Interviewer: The target is a YCII-related domain-containing protein from Actinomycetes. Its site is largely helical, with strands and loops alongside, and the binder is a nanobody.

The target sequence is: MTVPEVDFELETWRMVLFREGPRASEISEEMARELRARHLSSARQQQAAGSLLFAGAVPEPSAELPVTGVAFFRTSEAETRAILDADPAEQAGLIASEIVGFVCPRGTLG

The starting design is: QVQLVESGGGMVQPGGSLRLSCAASGFAISKYVMSWVRRAPGKGPEWVSTIFIGNGYTSYADSVKGRFTISRDNAKNTLYLQMNSLKPEDTALYYCTALRVERRRSPYPTIQYWGQGTQVTVSS

Co-folded model of the target and the binder:
């Protein structure tokens, strides 16, 4: 098996999996609307700052895989957690997230 | 030993103002999402306003926007609701509540504390 040196060099990202939060059904429509808008604005700010490479939505989550979105962060686990903890949508329980280590060949993602 | 104690309710004419307070003990309100919820006679609970952790982002129900202001004093460990231009429809028992949601891994347990409420009555 021949593996180029580039294929052996790996890099690590913080892959964030978003899910419906535990209080999503308890949050008023008015509050949820505001929180979703702020969540998107935070993502744009983090992308402009270079902390977030990109985020994407999963338009039809299933009961078997209830992930609603995915984001890739360049920041450390602690820095990524601090960004997520500051999000009012997460604080309110509208959105929940988990940070998962993600390893890929160097240069695969931006 | 956790306690939330609301005060400042009373009877007021339409157009009047009241300021509600919620004194917290046993925990730091700066670490919790703090909200006001009201319950009118014969009705279910209705969310009024929330102030979030960190830089103090606030959110309001449409029915109270522009009339009510939520704030907190972390040094006094007290939450406030300034209510202006009161209407008969604002008559309710007003509760203070504190929320913290665990966000590390499913399941996401929550901690929520409630006060006993303070009565606001708006009538001529």
């Amino acid at each position: 098996m021949t593996v180029p040196e580039v294929d052996f060099e790996l890099e690590t990202w913080r892959m964030v999996l978003f899910r419906e939060g535990p209080r999503a059904s308890e949050i008023s429509e008015e509050m949820a609307r505001e929180l979703r808008a702020r969540h998107l604005s935070s993502a744009r700010q983090q992308q402009a700052a270079g902390s977030l490479l990109f985020a994407g939505a999963v338009p039809e989550p299933s009961a078997e895989l209830p992930v609603t979105g995915v984001a890739f962060f360049r920041t450390s686990e602690a820095e990524t957690r601090a960004i997520l903890d500051a999000d009012p949508a997460e604080q309110a329980g509208l959105i929940a997230s988990e940070i998962v280590g993600f390893v890929c060949p160097r240069g695969t993602l931006g | 030993q956790v306690q939330l104690v609301e005060s400042g309710g009373g009877m007021v004419q339409p157009g009047g103002s009241l300021r509600l307070s919620c004194a917290a003990s046993g925990f730091a309100i700066s670490k919790y999402v703090m909200s006001w919820v009201r319950r009118a006679p014969g009705k279910g609970p209705e969310w009024v306003s929330t102030i979030f952790i960190g830089n103090g982002y606030t959110s309001y129900a449409d029915s109270v926007k522009g009339r009510f202001t939520i704030s907190r004093d972390n040094a006094k460990n007290t939450l406030y609701l300034q209510m202006n231009s009161l209407k008969p429809e604002d008559t309710a028992l007003y509760y203070c509540t504190a929320l913290r949601v665990e966000r590390r891994r499913s399941p996401y347990p929550t901690i929520q504390y409630w006060g006993q409420g303070t009565q606001v009555t708006v009538s001529s």

How do they meet?

Designer: None of these binders has been made or tested, so all structures and outcomes are predictions. Numbering runs sequentially along each chain. The binder's CDR2 loop and nearby framework cover the target's helical residues around M31, E34, P88 and Q91. CDR3 reaches the target's loop residues P22 and R23 and its acidic D85 and E90.

Interviewer: Each step is compared with the best design so far. What comes of V33→L in CDR1 with Y57→H in CDR2?

Designer: The pair ranks far lower than the start and is dropped. Originally V33 rests against target Q91, and Y57 against target R38 and P88. The variant cannot be placed reliably, so its contacts are unknown and neither mutation can be singled out.

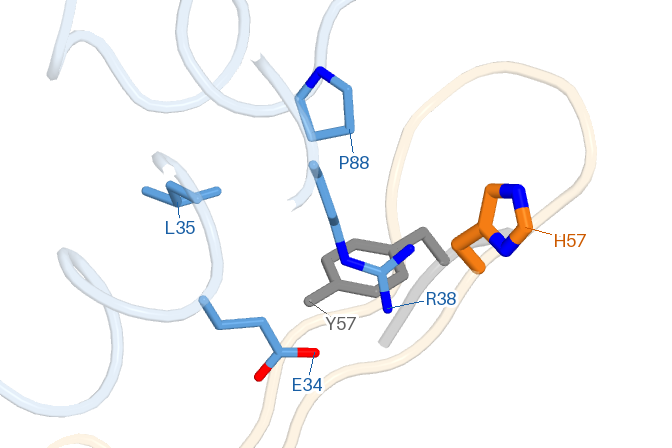
Y57→H is shown near target E34, L35, R38 and P88, with the old side chain gray, the new one orange and target residues blue. In every panel, a dashed line is a polar contact in that particular model; only those that persist from model to model count as bonds in the text.

Interviewer: What about R103→F in CDR3?

Designer: It is predicted to be harmful, so arginine stays. R103 forms salt bridges with target D85 and E90. Phenylalanine has no charge to offer those acids, a likely explanation, although the variant's position is uncertain.

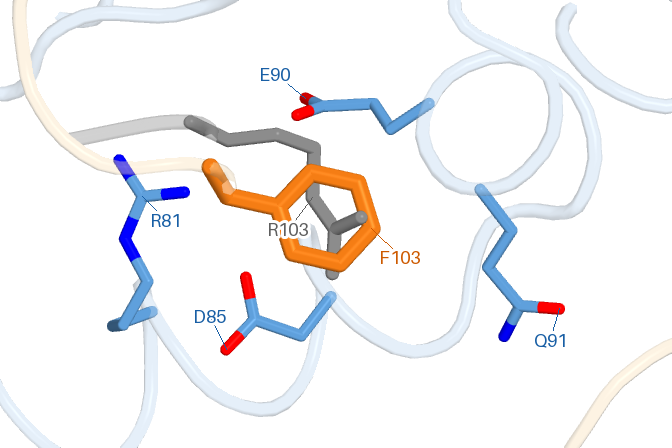
R103→F is shown with target R81, D85, E90 and Q91.

Interviewer: And Q112→H, further along CDR3?

Designer: That ranks higher and is carried forward. Glutamine hydrogen-bonds to target R23, whereas histidine only grazes it. The contacts don't explain the gain.

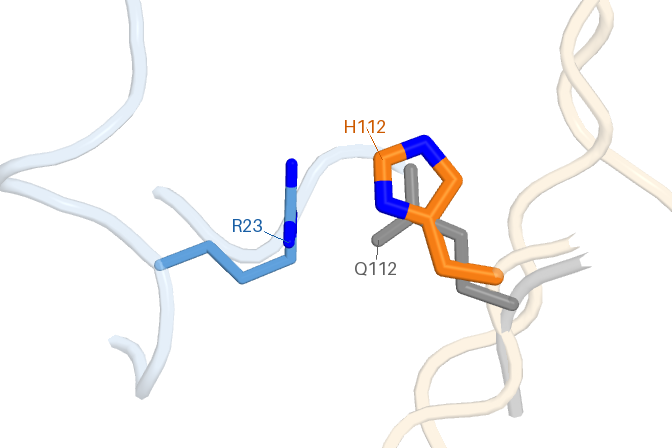
Q112→H appears beside target R23.

Interviewer: How does R103→F do together with Y108→F?

Designer: It is computed to be strongly unfavorable, and neither is kept. R103 has its salt bridges and a hydrogen bond to the backbone of target E90, while Y108 in CDR3 lies against target P22 and A96. The mutations remove a charge and a hydroxyl, and no dependable arrangement emerges to show what replaces those contacts.

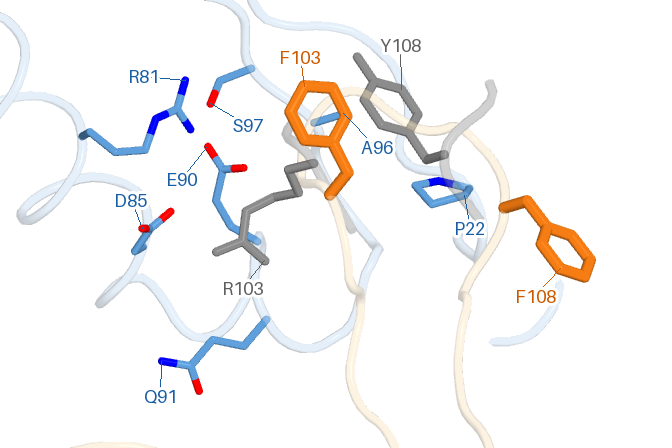
R103→F and Y108→F are shown near target P22, D85, E90 and A96.

Interviewer: What happens with F52→Y in CDR2 and T110→V in CDR3?

Designer: They are predicted to be helpful, and both join the best design so far. F52 touches target M31, L35, P88 and Q91, of which tyrosine keeps L35 and P88. Threonine hardly reaches target R23, but valine settles against both P22 and R23, plausibly because a nonpolar side chain suits the proline ring. Target E34 also trades hydrogen bonds from binder Y57 and S59 for a salt bridge with binder K65. The credit cannot be divided.

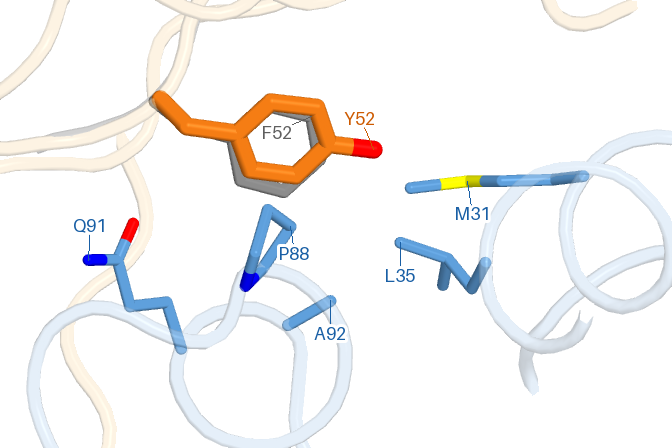
F52→Y is shown among target M31, L35, P88 and Q91.

Interviewer: And Y57→F with V101→P in CDR3?

Designer: This step ranks far lower and is set aside. Without its hydroxyl, residue 57 keeps target P88 but loses R38. Residue 101 moves from target P22 to Q91, and binder Y108 and V110 lose P22 too. Proline's constrained backbone may reshape the loop, though its effect isn't isolated.

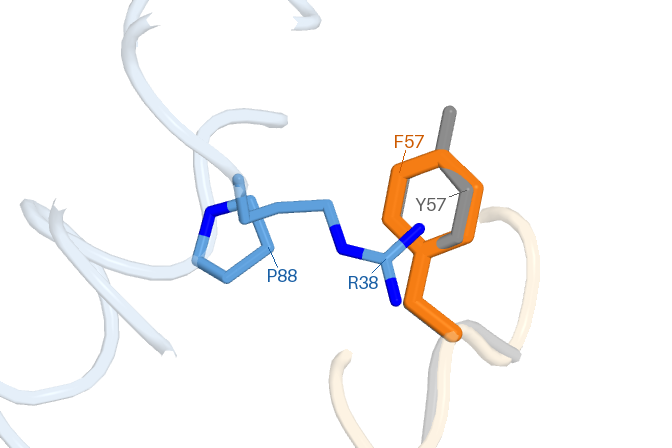
Y57→F appears with target R38 and P88.

Interviewer: What does L99→F do in CDR3?

Designer: The prediction is that it's very harmful, so leucine remains. Leucine fits against target R23 and A92, and phenylalanine touches those plus G93. The ring may be too bulky for this spot, despite the added contact.

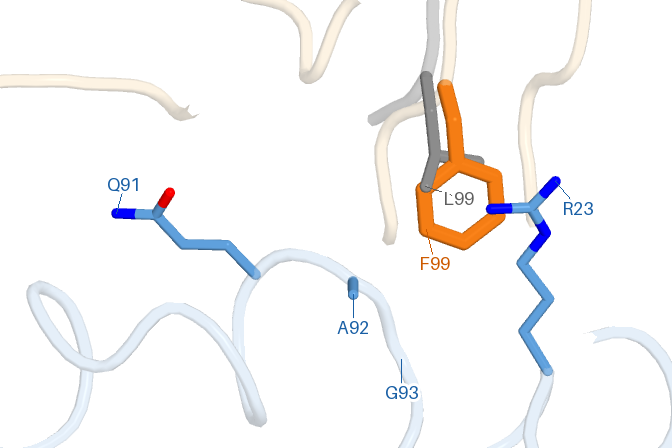
L99→F is shown with target R23, Q91, A92 and G93.

Interviewer: How about R103→K with Y108→T?

Designer: Together they are predicted to be harmless, ranking about level, and aren't adopted. Lysine preserves the salt bridge to target D85, though it sits near the positive R81. Threonine keeps target P22 but gives up A96. This suggests another positive side chain can serve at 103.

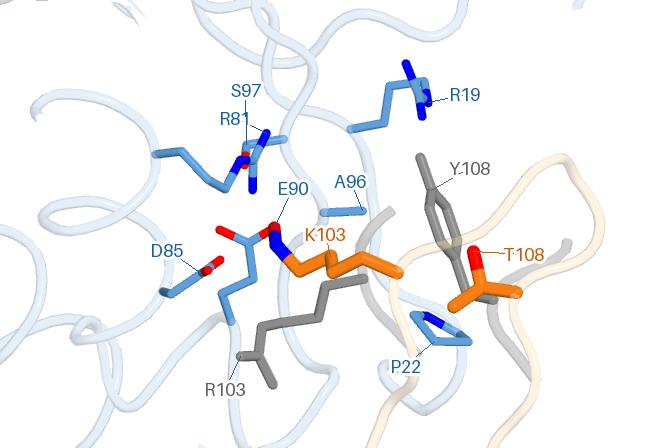
R103→K and Y108→T appear near target P22, R81, D85 and A96.

Interviewer: And Y108→R alone?

Designer: The ranking is essentially unchanged, and the best design so far keeps tyrosine. Arginine exchanges contact with target P22 and A96 for a salt bridge to E90 and a hydrogen bond to the S97 backbone. Polar gains may roughly offset the lost packing.

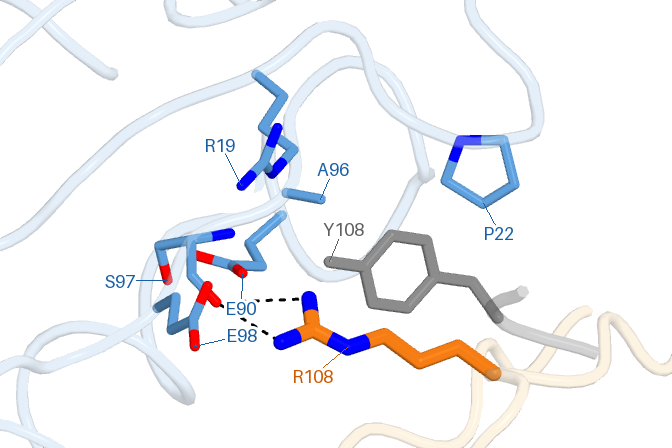
Y108→R is shown with target P22, E90, A96 and S97.

Interviewer: What about its neighbor, P107→S?

Designer: That is computed to be favorable and is kept. Proline only brushes target P22, and serine makes no lasting target contact. The loop might benefit from a freer backbone, but the contacts give no clear reason.

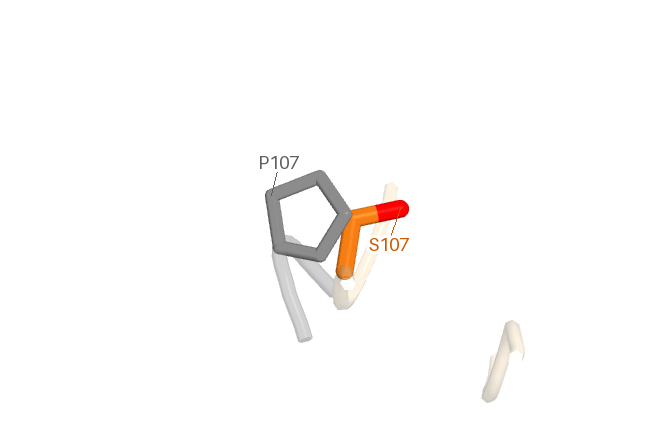
P107→S is shown with no target residue close enough to draw.

Interviewer: How does T50→F fare in CDR2?

Designer: It ranks far lower, so threonine stays. Both side chains touch target M31, but with phenylalanine, binder W47 loses target E30 and binder K65 loses its salt bridge to E34. The larger ring probably pushes the neighboring framework away from the helix.

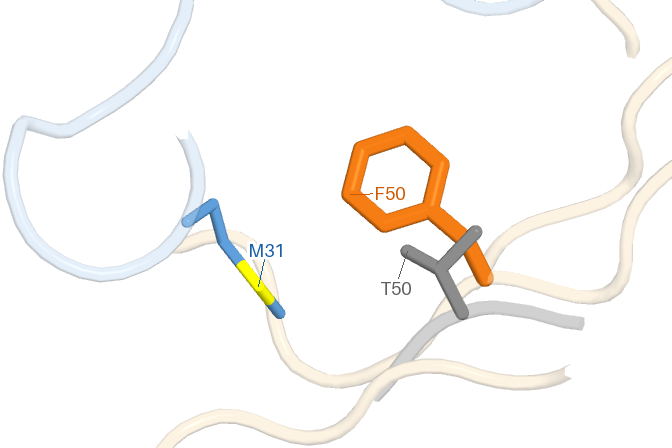
T50→F appears beside target M31.

Interviewer: And R103→G?

Designer: Glycine is predicted to be very harmful there and is rejected. Arginine lies against target R81 and bridges to D85 and E90, while glycine holds on to nothing. Reaching the acids seems well worth the nearby positive charge.

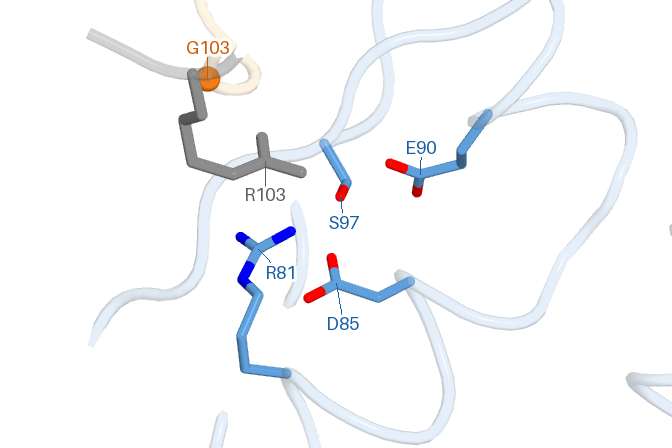
R103→G is shown with target R81, D85, E90 and S97.

Interviewer: What comes of L99→D with R103→K?

Designer: The combination ranks lower and isn't kept. Aspartate forms a salt bridge with target R23 but loses leucine's packing against R23 and A92. Lysine still pairs with target D85 and E90. Stripping water from a charge at 99 may cost more than the bridge returns, though lysine could contribute too.

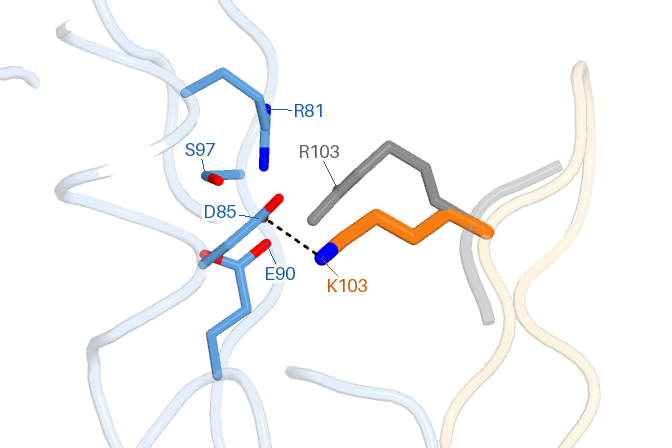
R103→K appears with target R81, D85, E90 and S97.

Interviewer: What about R105→G with Y108→R, both in CDR3?

Designer: This step ranks higher and becomes the best design so far. R105 has no stable target contact, and glycine just skims target E98. R108 retains tyrosine's contacts with target P22, A96 and the S97 backbone and adds a salt bridge to E98, despite the positive R19 and R81 nearby. Binder S106 gains a backbone hydrogen bond to target R19. Since Y108→R alone is neutral in an earlier design, glycine, perhaps with S107, may help the loop position the arginine.

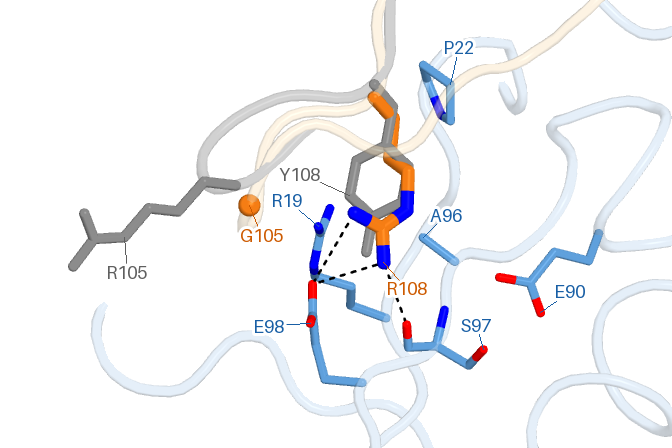
R105→G and Y108→R are shown near target R19, P22, A96, S97 and E98.

Interviewer: And V110→Q?

Designer: It is computed to be unfavorable, so valine is retained. Glutamine keeps target R23 but loses P22, as does binder V101. Binder R103 gains bonds to target E90 and S97, which apparently don't make up for the lost nonpolar cover on the proline.

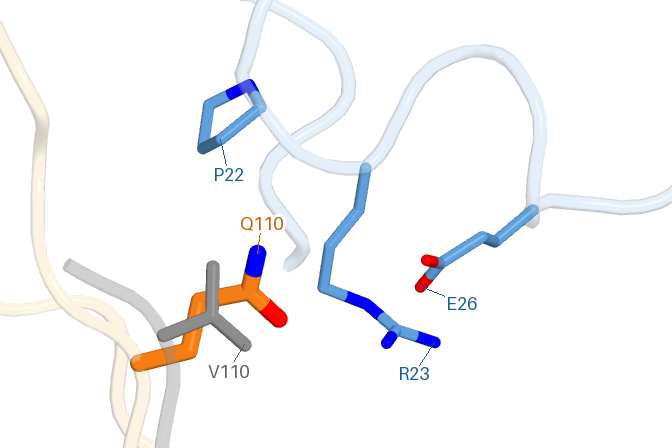
V110→Q appears with target P22, R23 and E26.

Interviewer: How do I53→L and S59→F do in CDR2?

Designer: They rank far lower and are discarded. Leucine preserves isoleucine's packing and backbone hydrogen bond with target Q91. Phenylalanine presses on target E34, which serine scarcely reaches. The binder shifts and its S106 loses the bond to target R19. Added bulk may be responsible, but the mutations aren't separated.

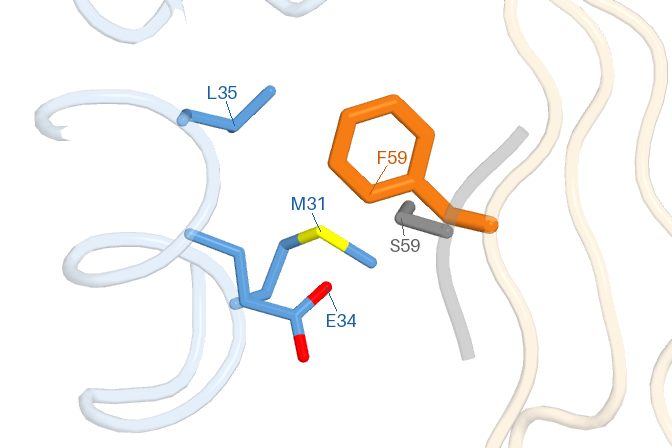
S59→F is shown with target M31, E34 and L35.

Interviewer: What about Y52→R with Y57→A?

Designer: That is predicted to be highly harmful, and both tyrosines stay. Their rings cover target L35, R38 and P88, a surface that a flexible, charged arginine and a small alanine would probably match poorly. The variant has no trustworthy placement to confirm this.

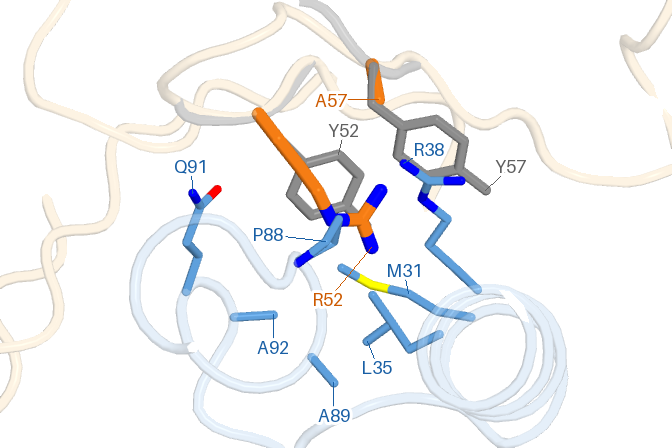
Y52→R and Y57→A are laid onto the earlier design's pose near target L35, R38 and P88.

Interviewer: And Y57→F with R108→Y?

Designer: The pair ranks lower and is left out. Phenylalanine keeps target R38 and P88 this time. Tyrosine at 108 keeps target P22, A96 and S97 and removes the closeness of like charges, but forfeits the E98 salt bridge. Either that bridge or the hydroxyl at 57 could matter.

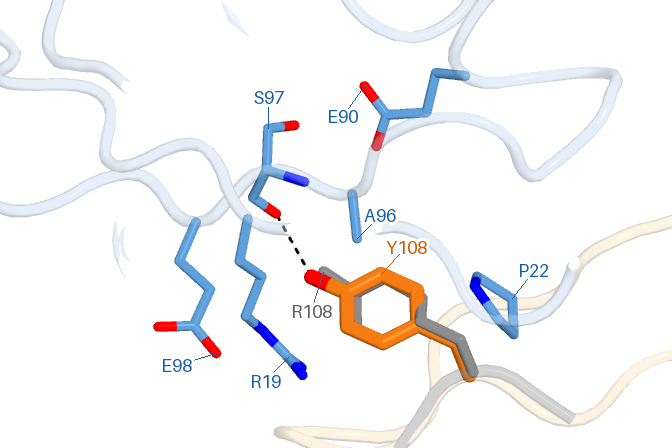
R108→Y appears with target P22, A96, S97 and E98.

Interviewer: What happens with V101→L and S106→D in CDR3?

Designer: They are computed to be very unfavorable, so neither is taken. Leucine touches target P22 just as valine does, but aspartate loses serine's backbone hydrogen bond to target R19, and binder R108 comes off P22. Either mutation might be disturbing the loop's shape.

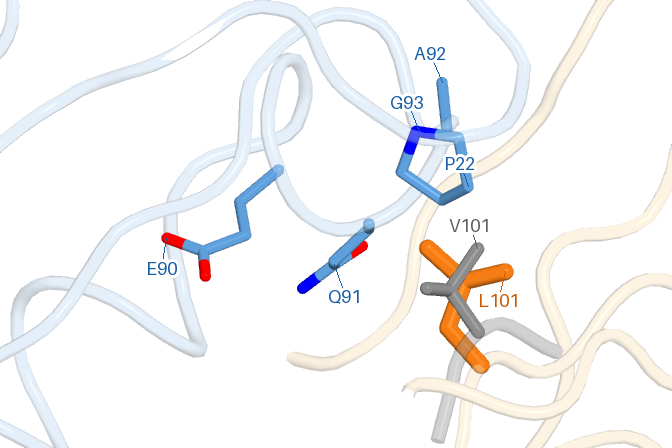
V101→L is shown near target P22, E90, Q91, A92 and G93.

Interviewer: Which design is best overall?

Designer: The one carrying F52→Y, R105→G, P107→S, Y108→R, T110→V and Q112→H. It ranks far higher than the start, and its interface is predicted with confidence.

Its sequence is: QVQLVESGGGMVQPGGSLRLSCAASGFAISKYVMSWVRRAPGKGPEWVSTIYIGNGYTSYADSVKGRFTISRDNAKNTLYLQMNSLKPEDTALYYCTALRVERRGSSRPVIHYWGQGTQVTVSS

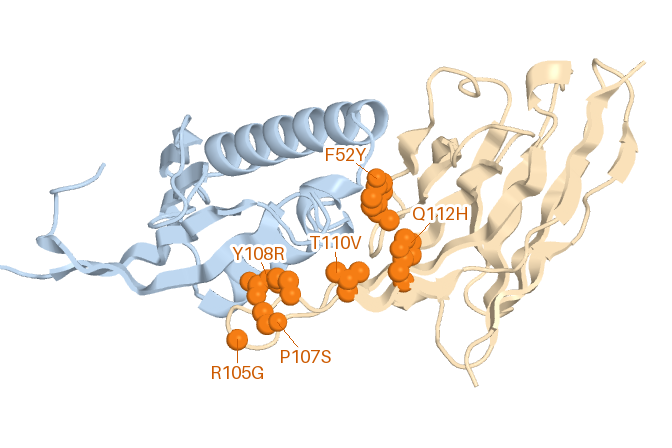
The whole final complex shows the target in pale blue, the binder in pale orange and side chains that differ from the start as orange spheres.

Interviewer: So what does this target want from a binder?

Designer: On the helices, the predictions favor tyrosines at binder 52 and 57 over target L35, R38 and P88, with binder V33 and I53 at target Q91 and binder K65 paired with target E34. Around target P22, R23 and A92, they favor modest nonpolar side chains, namely leucine at 99 and valines at 101 and 110. Binder 103 does best with a positive charge that reaches target D85. Arginine at 108, facing target E98, is favored in the company of binder G105 and S107.

The predictions argue against phenylalanine at 50 or 99, glutamine at 110 and loss of the charge at 103. Paired mutations also cast doubt on bulk at 59, proline at 101 and aspartate at 99 or 106. An extra contact or salt bridge tends not to help when it costs existing packing.